Scientist: What surface does this nanobody cover on its target, a bacterial nucleotidyltransferase domain protein?

Colleague: A patch of helices, strands and loops that mixes exposed hydrophobic side chains with charged ones, many acidic. Every structure and outcome here is computed rather than measured.

Scientist: The target sequence is: MTSQPRIPIDHAALAALCRRWHIAELSLFGSVLRDDFGPDSDVDVLIRFEPGRTPGWEIVDLGDELSALFGGRRVDIVNPRYLDKRLRERVLGSAVVQYEGSHAA

The starting binder is: QVQLVESVGGLVQPGDSLRLSCAASGPTISNYIFAWFRQVPGKEREFVSHISLAGFGDYADSVEGRFTISRDSAKRTVYLQMNTLAPEDTAAYYCAAVDMSRHNTRRAEDRISWGQGTLVTVSS

Here is the predicted structure of the unmutated complex.
Amino acid sequence: MTSQPRIPIDHAALAALCRRWHIAELSLFGSVLRDDFGPDSDVDVLIRFEPGRTPGWEIVDLGDELSALFGGRRVDIVNPRYLDKRLRERVLGSAVVQYEGSHAA
Amino acid sequence: QVQLVESVGGLVQPGDSLRLSCAASGPTISNYIFAWFRQVPGKEREFVSHISLAGFGDYADSVEGRFTISRDSAKRTVYLQMNTLAPEDTAAYYCAAVDMSRHNTRRAEDRISWGQGTLVTVSS
């Protein structure tokens, strides 16, 4: 079953952004993949960074850049490493990959 | 404008635990991400942890596995549980918040609301 994002995505721009931020994999999850996605809905993203490249507070700047790419919508960034085990399994099972780098696992 | 007040810190020994809290007041705090920073005198403030809008934590490498950030929206409070404390964790700890309801081209550090800070000392 293929879920499609309910927003248009410029994958070339997304890939360029992901390379600049050293992102290994970026996925969408949550309401952006469902029919209840509305005009005020956030875009929930899962991001795994390349080893040693996880930003600190600069994550807020990344969120702003993603927001600009996603039509100005508020973006909530989640690092799957720190989800509790049951939630991680549920979220990963429904997430749809939008960017994957050469060595993404 | 959100206002942030940290709990009293403390003097602890290596290996001890300590829990900091940050009481947040102001309108619309559900739109904010919250963070903890720390600062050793003479150095720049260092990112420690943040909690996303949906309630998920993220951590600096130096505290990963030892610190846990959480929030209680009903009490309007953000917590930092600090386990396995070491002398290198000695610092003034600051609660911070950023309103995520607005697009902003300025750097995150220019649009943060800060608490007054609380000292945590881990004896050597």
């Amino acid at each position: 079953m293929t879920s499609q994002p309910r927003i248009p995505i410029d994958h070339a721009a997304l890939a360029a952004l992901c390379r600049r931020w050293h992102i290994a994999e970026l996925s969408l999850f949550g309401s952006v993949l469902r029919d209840d996605f509305g005009p005020d809905s956030d875009v929930d993203v899962l991001i795994r960074f390349e080893p040693g490249r996880t930003p600190g507070w600069e994550i807020v700047d990344l969120g702003d850049e993603l927001s600009a790419l996603f039509g100005g919508r508020r973006v909530d960034i989640v690092n799957p490493r720190y989800l509790d085990k049951r939630l991680r399994e549920r979220v990963l099972g429904s997430a749809v990959v939008q960017y994957e780098g050469s060595h993404a696992a | 404008q959100v206002q942030l007040v940290e709990s009293v810190g403390g003097l602890v020994q290596p290996g001890d635990s300590l829990r900091l809290s940050c009481a947040a007041s102001g309108p619309t705090i559900s739109n904010y991400i919250f963070a903890w920073f720390r600062q050793v005198p003479g150095k720049e403030r260092e990112f420690v942890s943040h909690i996303s809008l949906a309630g998920f934590g993220d951590y600096a490498d130096s505290v990963e596995g030892r610190f846990t950030i959480s929030r209680d929206s009903a009490k309007r409070t953000v917590y930092l549980q600090m386990n396995t404390l070491a002398p290198e964790d000695t610092a003034a700890y600051y609660c911070a918040a950023v309103d995520m309801s607005r697009h902003n081209t300025r750097r995150a550090e220019d649009r943060i609301s800060w608490g007054q800070g609380t000292l945590v000392t881990v004896s050597s």

Numbering is sequential along each chain, with no antibody scheme. How does the first mutant, G57Y/D58E in CDR2, fare?

Colleague: It comes out far behind the starting design, our baseline, in the prediction. Both original residues lie against the target's Y82. Tyrosine may crowd that spot, but the mutant has no reliable pose to inspect.

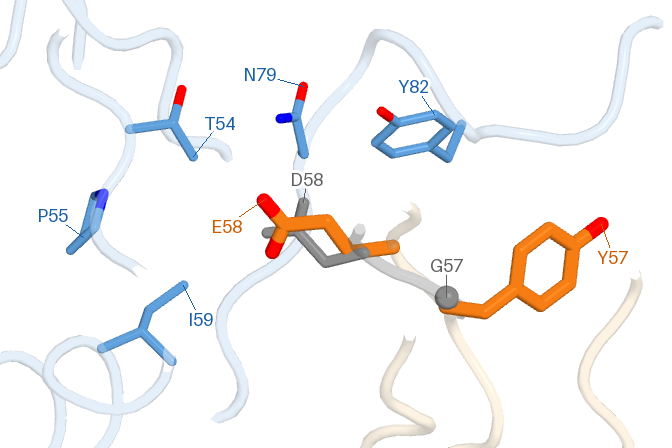
G57Y/D58E near the target's N79 and Y82, with old side chains gray, new ones orange and target residues blue. The close-ups each come from a single predicted structure, whose polar contacts are dashed; a bond that most other predictions lack is treated as absent in the text.

Scientist: What about A54K, also in CDR2?

Colleague: That comes out ahead and becomes the baseline. Lysine keeps alanine's backbone hydrogen bond to the target's D76 and adds salt bridges to its D42 and D44. A positive charge plausibly suits this acidic cluster.

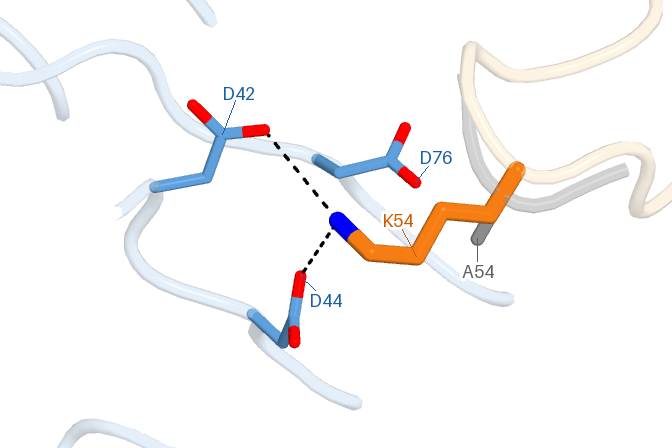
A54K with the target's D42, D44 and D76.

Scientist: And I33H/L53Y/D58E, across CDR1 and CDR2?

Colleague: The prediction puts it behind. I33 rests on the target's W57 and V60, whereas histidine only grazes W57. Y53 gains a hydrogen bond to the target's D42, and E58 keeps one to its N79, but the backbone bonds from positions 53 and 54 to its D76 go. Lost hydrophobic packing may contribute.

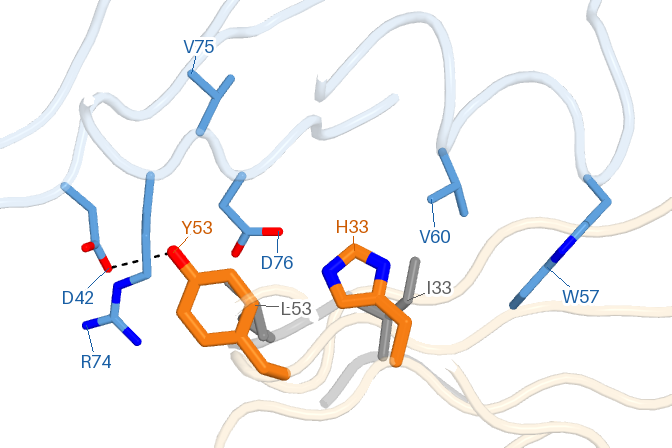
I33H and L53Y with the target's D42, W57, V60, R74 and D76.

Scientist: How about N31W/R111H, in CDR1 and CDR3?

Colleague: It falls far behind, without a dependable pose. N31 hydrogen-bonds to the target's R74, and R111 forms a salt bridge with its D64. Tryptophan and mostly neutral histidine are probably poor substitutes, though either could be responsible.

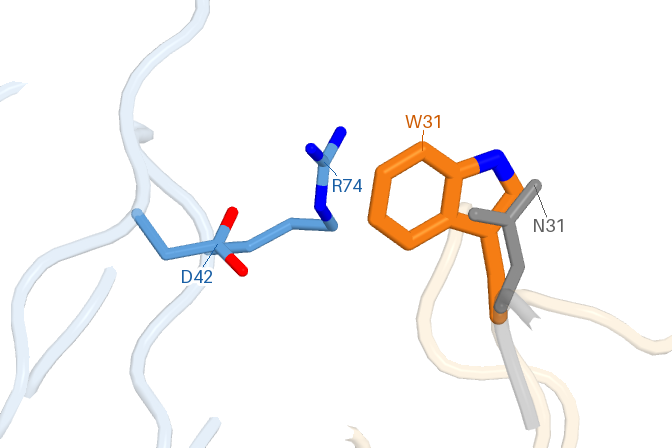
N31W with the target's D42 and R74.

Scientist: What does F56W/R102N do, in CDR2 and CDR3?

Colleague: This pair comes out behind. Tryptophan covers the target's V78, L83 and L87, as phenylalanine does, while asparagine gives up R102's faint contact with its D40, S41 and R74. The larger ring may fit less well, or the charge may be missed.

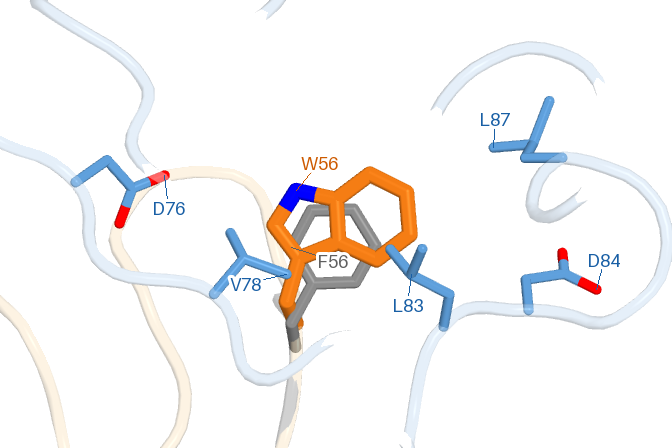
F56W with the target's V78, L83 and L87.

Scientist: And F56L alone?

Colleague: Behind as well. Leucine touches the same target residues, so the contacts don't explain it. Perhaps phenylalanine's flat ring fills this hydrophobic patch better.

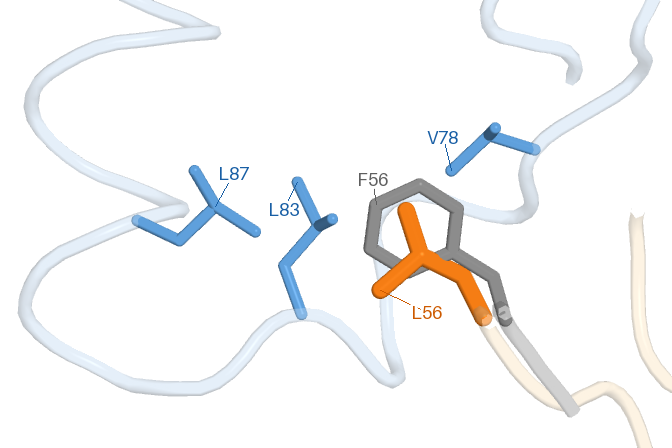
F56L with the target's V78, L83 and L87.

Scientist: Where does D58G/M100Q/A108R land?

Colleague: Ahead in the prediction, so all three edits carry forward. In CDR3, A108 touches just the target's V60; arginine also lies along its W57 and forms a salt bridge with its D61. Q100 remains marginal, like methionine. G58 surrenders a hydrogen bond to the target's N79, while the binder's Y59 gains a backbone bond to Y82 and the binder's own D61 pairs with R81. Arginine is a tempting explanation, but isn't isolated.

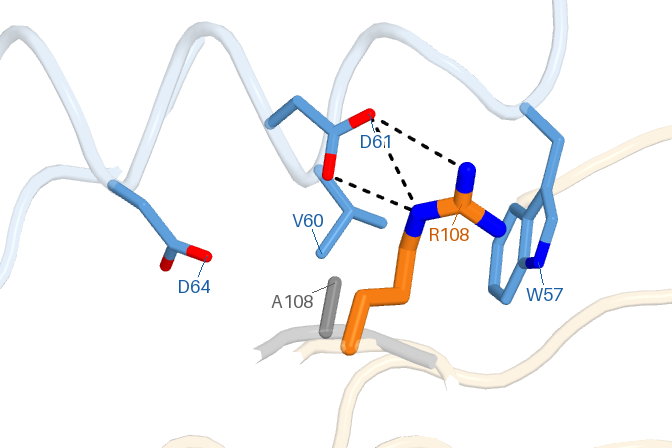
A108R with the target's W57, V60, D61 and D64.

Scientist: What if we then make G58F?

Colleague: It comes out behind the new baseline. Glycine scarcely meets the target's Y82, while phenylalanine presses against that residue and its I59, I77, V78 and N79. More contact is no help here, possibly because the loop needs room or flexibility.

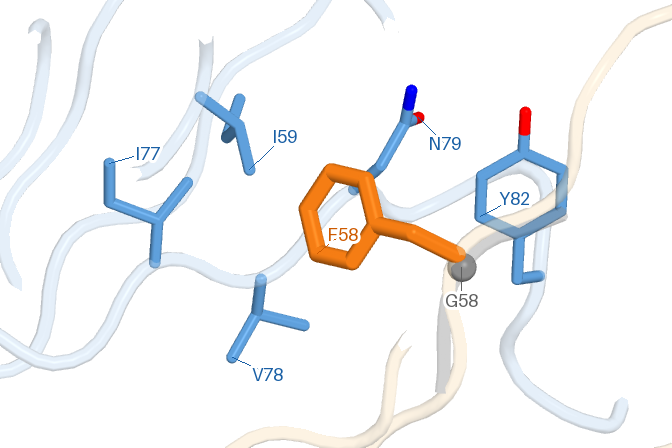
G58F with the target's I59, I77, V78, N79 and Y82.

Scientist: And S101W/I112Y in CDR3?

Colleague: The prediction places it far behind. Unlike serine, W101 reaches the target's R74, while Y112 makes only light contact, like isoleucine. The binder's R102, now engaged with the target's D40 and D42, loses those bonds, suggesting that the added bulk disturbs the loop.

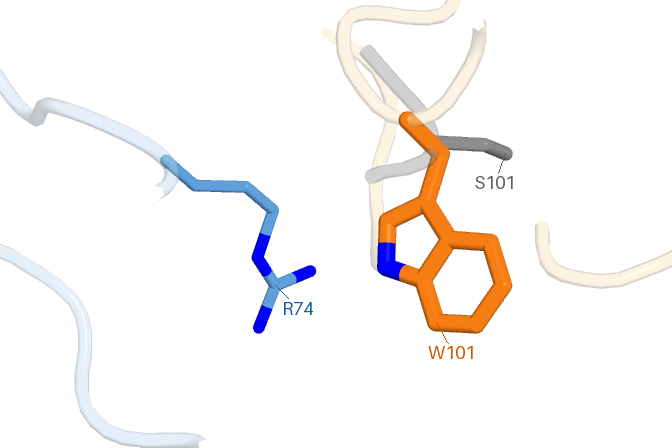
S101W with the target's R74.

Scientist: What happens with K54G?

Colleague: It comes out about level, and lysine stays. Glycine loses the salt bridge to the target's D44 but keeps the backbone bond to its D76. Whatever lysine offered over alanine earlier, it appears dispensable in this baseline.

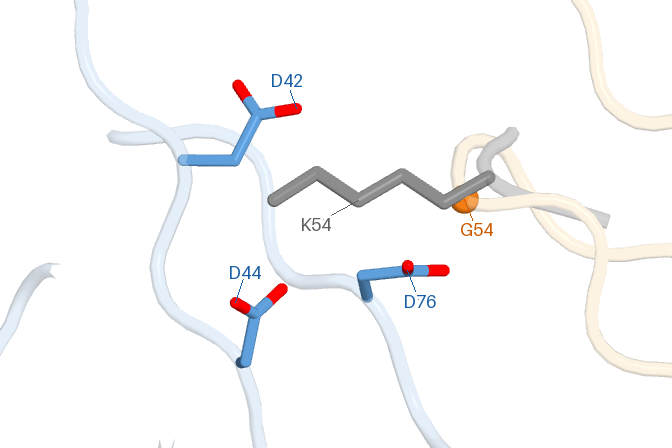
K54G with the target's D42, D44 and D76.

Scientist: How does A35E in CDR1 do?

Colleague: Far behind in the prediction. Alanine sits against the target's W57. Glutamate loses that contact, and so do the binder's I33 and H50. A longer, charged side chain probably disrupts the snug pocket around that ring.

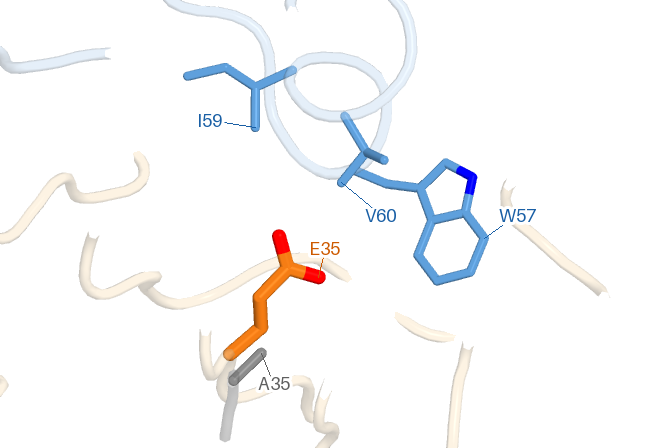
A35E with the target's W57, I59 and V60.

Scientist: And L53E/R108K/I112L?

Colleague: Roughly even, so the baseline stands. K108 preserves arginine's contacts, including the salt bridge to the target's D61, and L112 skims its W57 as before. E53 trades leucine's contacts with the target's R74 and D76 for a position near the like-charged D42. A new salt bridge from the binder's R102 to the target's D40 may compensate.

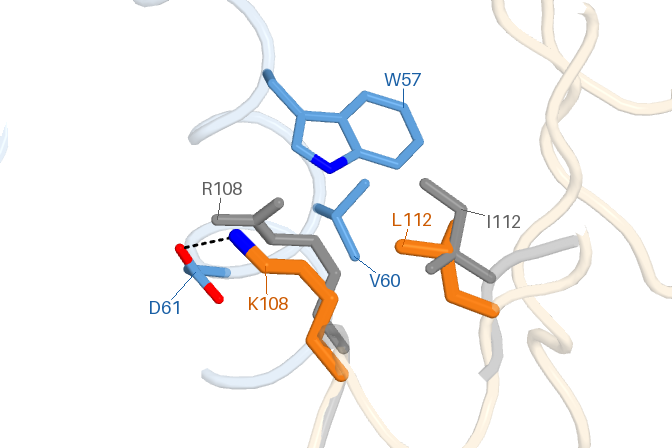
R108K and I112L with the target's W57, V60 and D61.

Scientist: What about S52I/G57I/I112V?

Colleague: That mutant comes out far behind. In CDR2, I52 swaps serine's hydrogen bond to the target's D76 for contact with its I59, and I57 leans on its Y82. V112 remains peripheral. The pose shifts and the binder's L53 loses its contacts, so branched side chains may crowd CDR2.

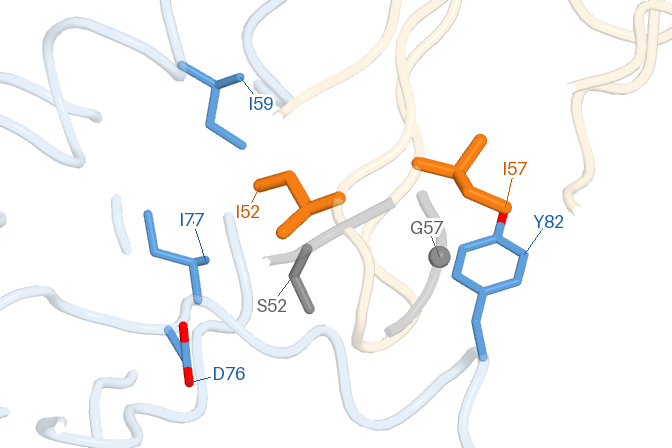
S52I and G57I with the target's I59, D76, I77 and Y82.

Scientist: And Y59L/R111K, in CDR2 and CDR3?

Colleague: It too ends up far behind. L59 keeps the backbone bond to the target's Y82 but loses tyrosine's packing there. K111 still pairs with the target's D64, while the binder's R102 loses its bridge to D42. Keeping the charge at 111 doesn't protect this pair, and the missing ring may matter.

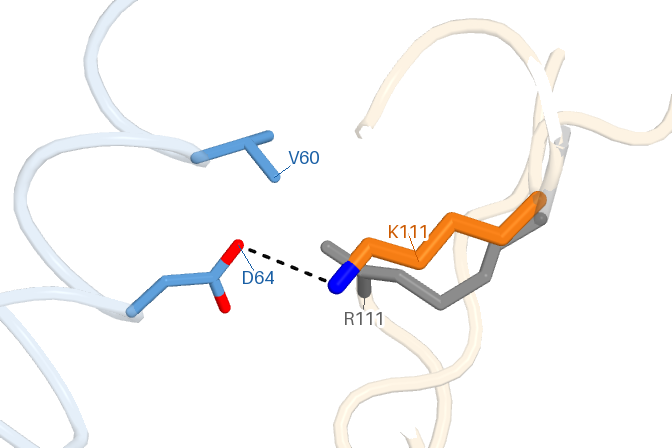
R111K with the target's V60 and D64.

Scientist: How does N104Q/I112E in CDR3 compare?

Colleague: It comes out ahead and takes over as the baseline. Position 104 has no lasting target contact either way. Where isoleucine merely brushes the target's W57, glutamate hydrogen-bonds to it, presumably through the ring NH. That could explain the gain, although the edits come together and the binder's K54 loses its backbone bond to the target's D76.

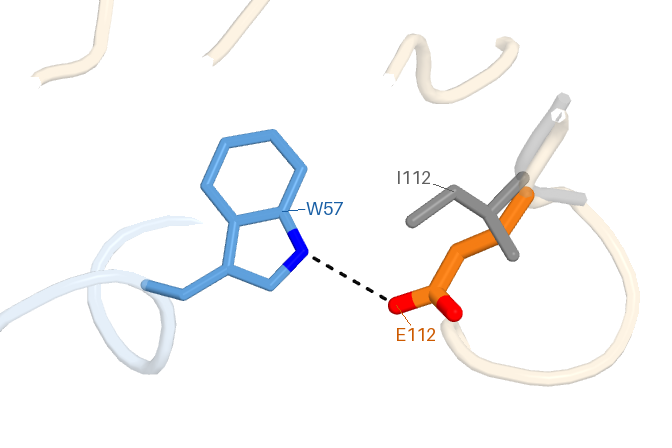
I112E with the target's W57.

Scientist: What about R102K/R111Y, in the same loop?

Colleague: The prediction leaves it far behind. R102 bonds to the target's D40 and D42, and R111 to its D64. Neither replacement holds a stable contact, and the binder adopts another pose, suggesting that these arginines help position CDR3.

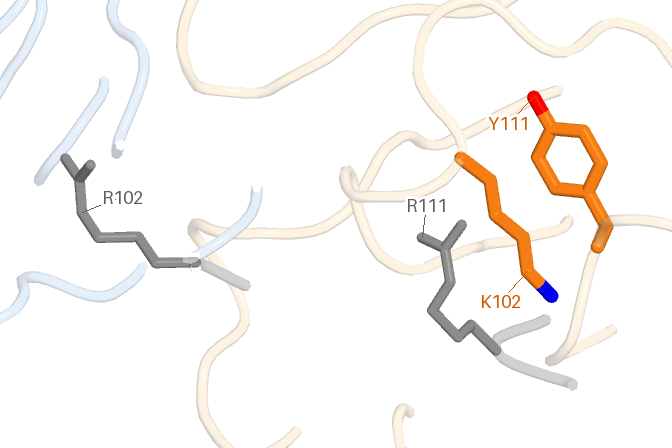
R102K/R111Y with the old binder overlaid on the new pose, and no target residue near enough to draw.

Scientist: And I29F/S52N, in CDR1 and CDR2?

Colleague: This comes out ahead, and both edits are kept. Position 29 stays off the interface. N52 exchanges serine's bond to the target's D76 for one to the backbone of its I77. The binder's K54 gains a salt bridge to D76, while L53 loses its backbone bond there. Asparagine may suit the strand edge, though F29 could act indirectly.

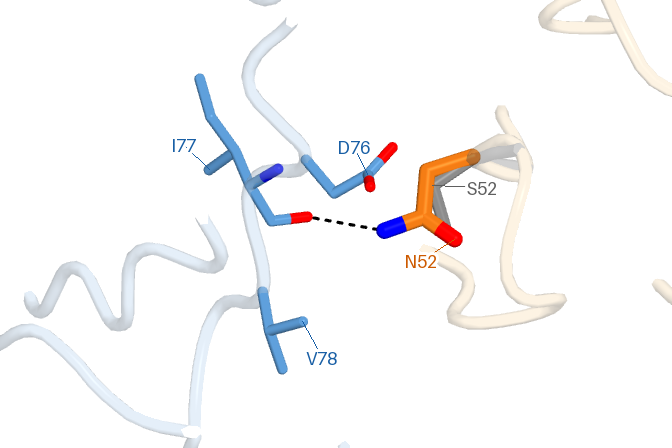
S52N with the target's D76, I77 and V78.

Scientist: Which design is best overall?

Colleague: That last one, carrying I29F/S52N/A54K/D58G/M100Q/N104Q/A108R/I112E. It comes out far ahead of the start, with a confidently predicted interface.

Its sequence is: QVQLVESVGGLVQPGDSLRLSCAASGPTFSNYIFAWFRQVPGKEREFVSHINLKGFGGYADSVEGRFTISRDSAKRTVYLQMNTLAPEDTAAYYCAAVDQSRHQTRRREDRESWGQGTLVTVSS

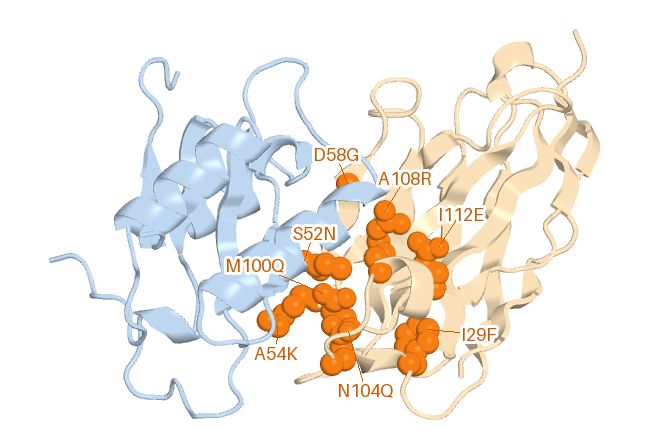
The final complex, with the target pale blue, the binder pale orange and side chains that differ from the start as orange spheres.

Scientist: So what does this target want from a binder?

Colleague: The predictions favor enclosing the target's W57 with the binder's I33, A35, F37, F47, H50 and V98, with a hydrogen-bond acceptor at 112. They favor phenylalanine at 56 for the target's V78, L83 and L87, tyrosine at 59 against its Y82, and a small polar residue at 52 beside its strand.

Around those, the favored design matches charges: arginines at 102 and 111 for the target's D42 and D64, arginine or lysine at 108 for its D61, and the binder's D61 and E64 for its R81. Lysine at 54 fits but seems optional.

The predictions argue against glutamate at 35, a ring at 58 and leucine at 56. Less certainly, because those edits come in combination, they discourage bulk at 57 or 101 and replacing R102 or R111.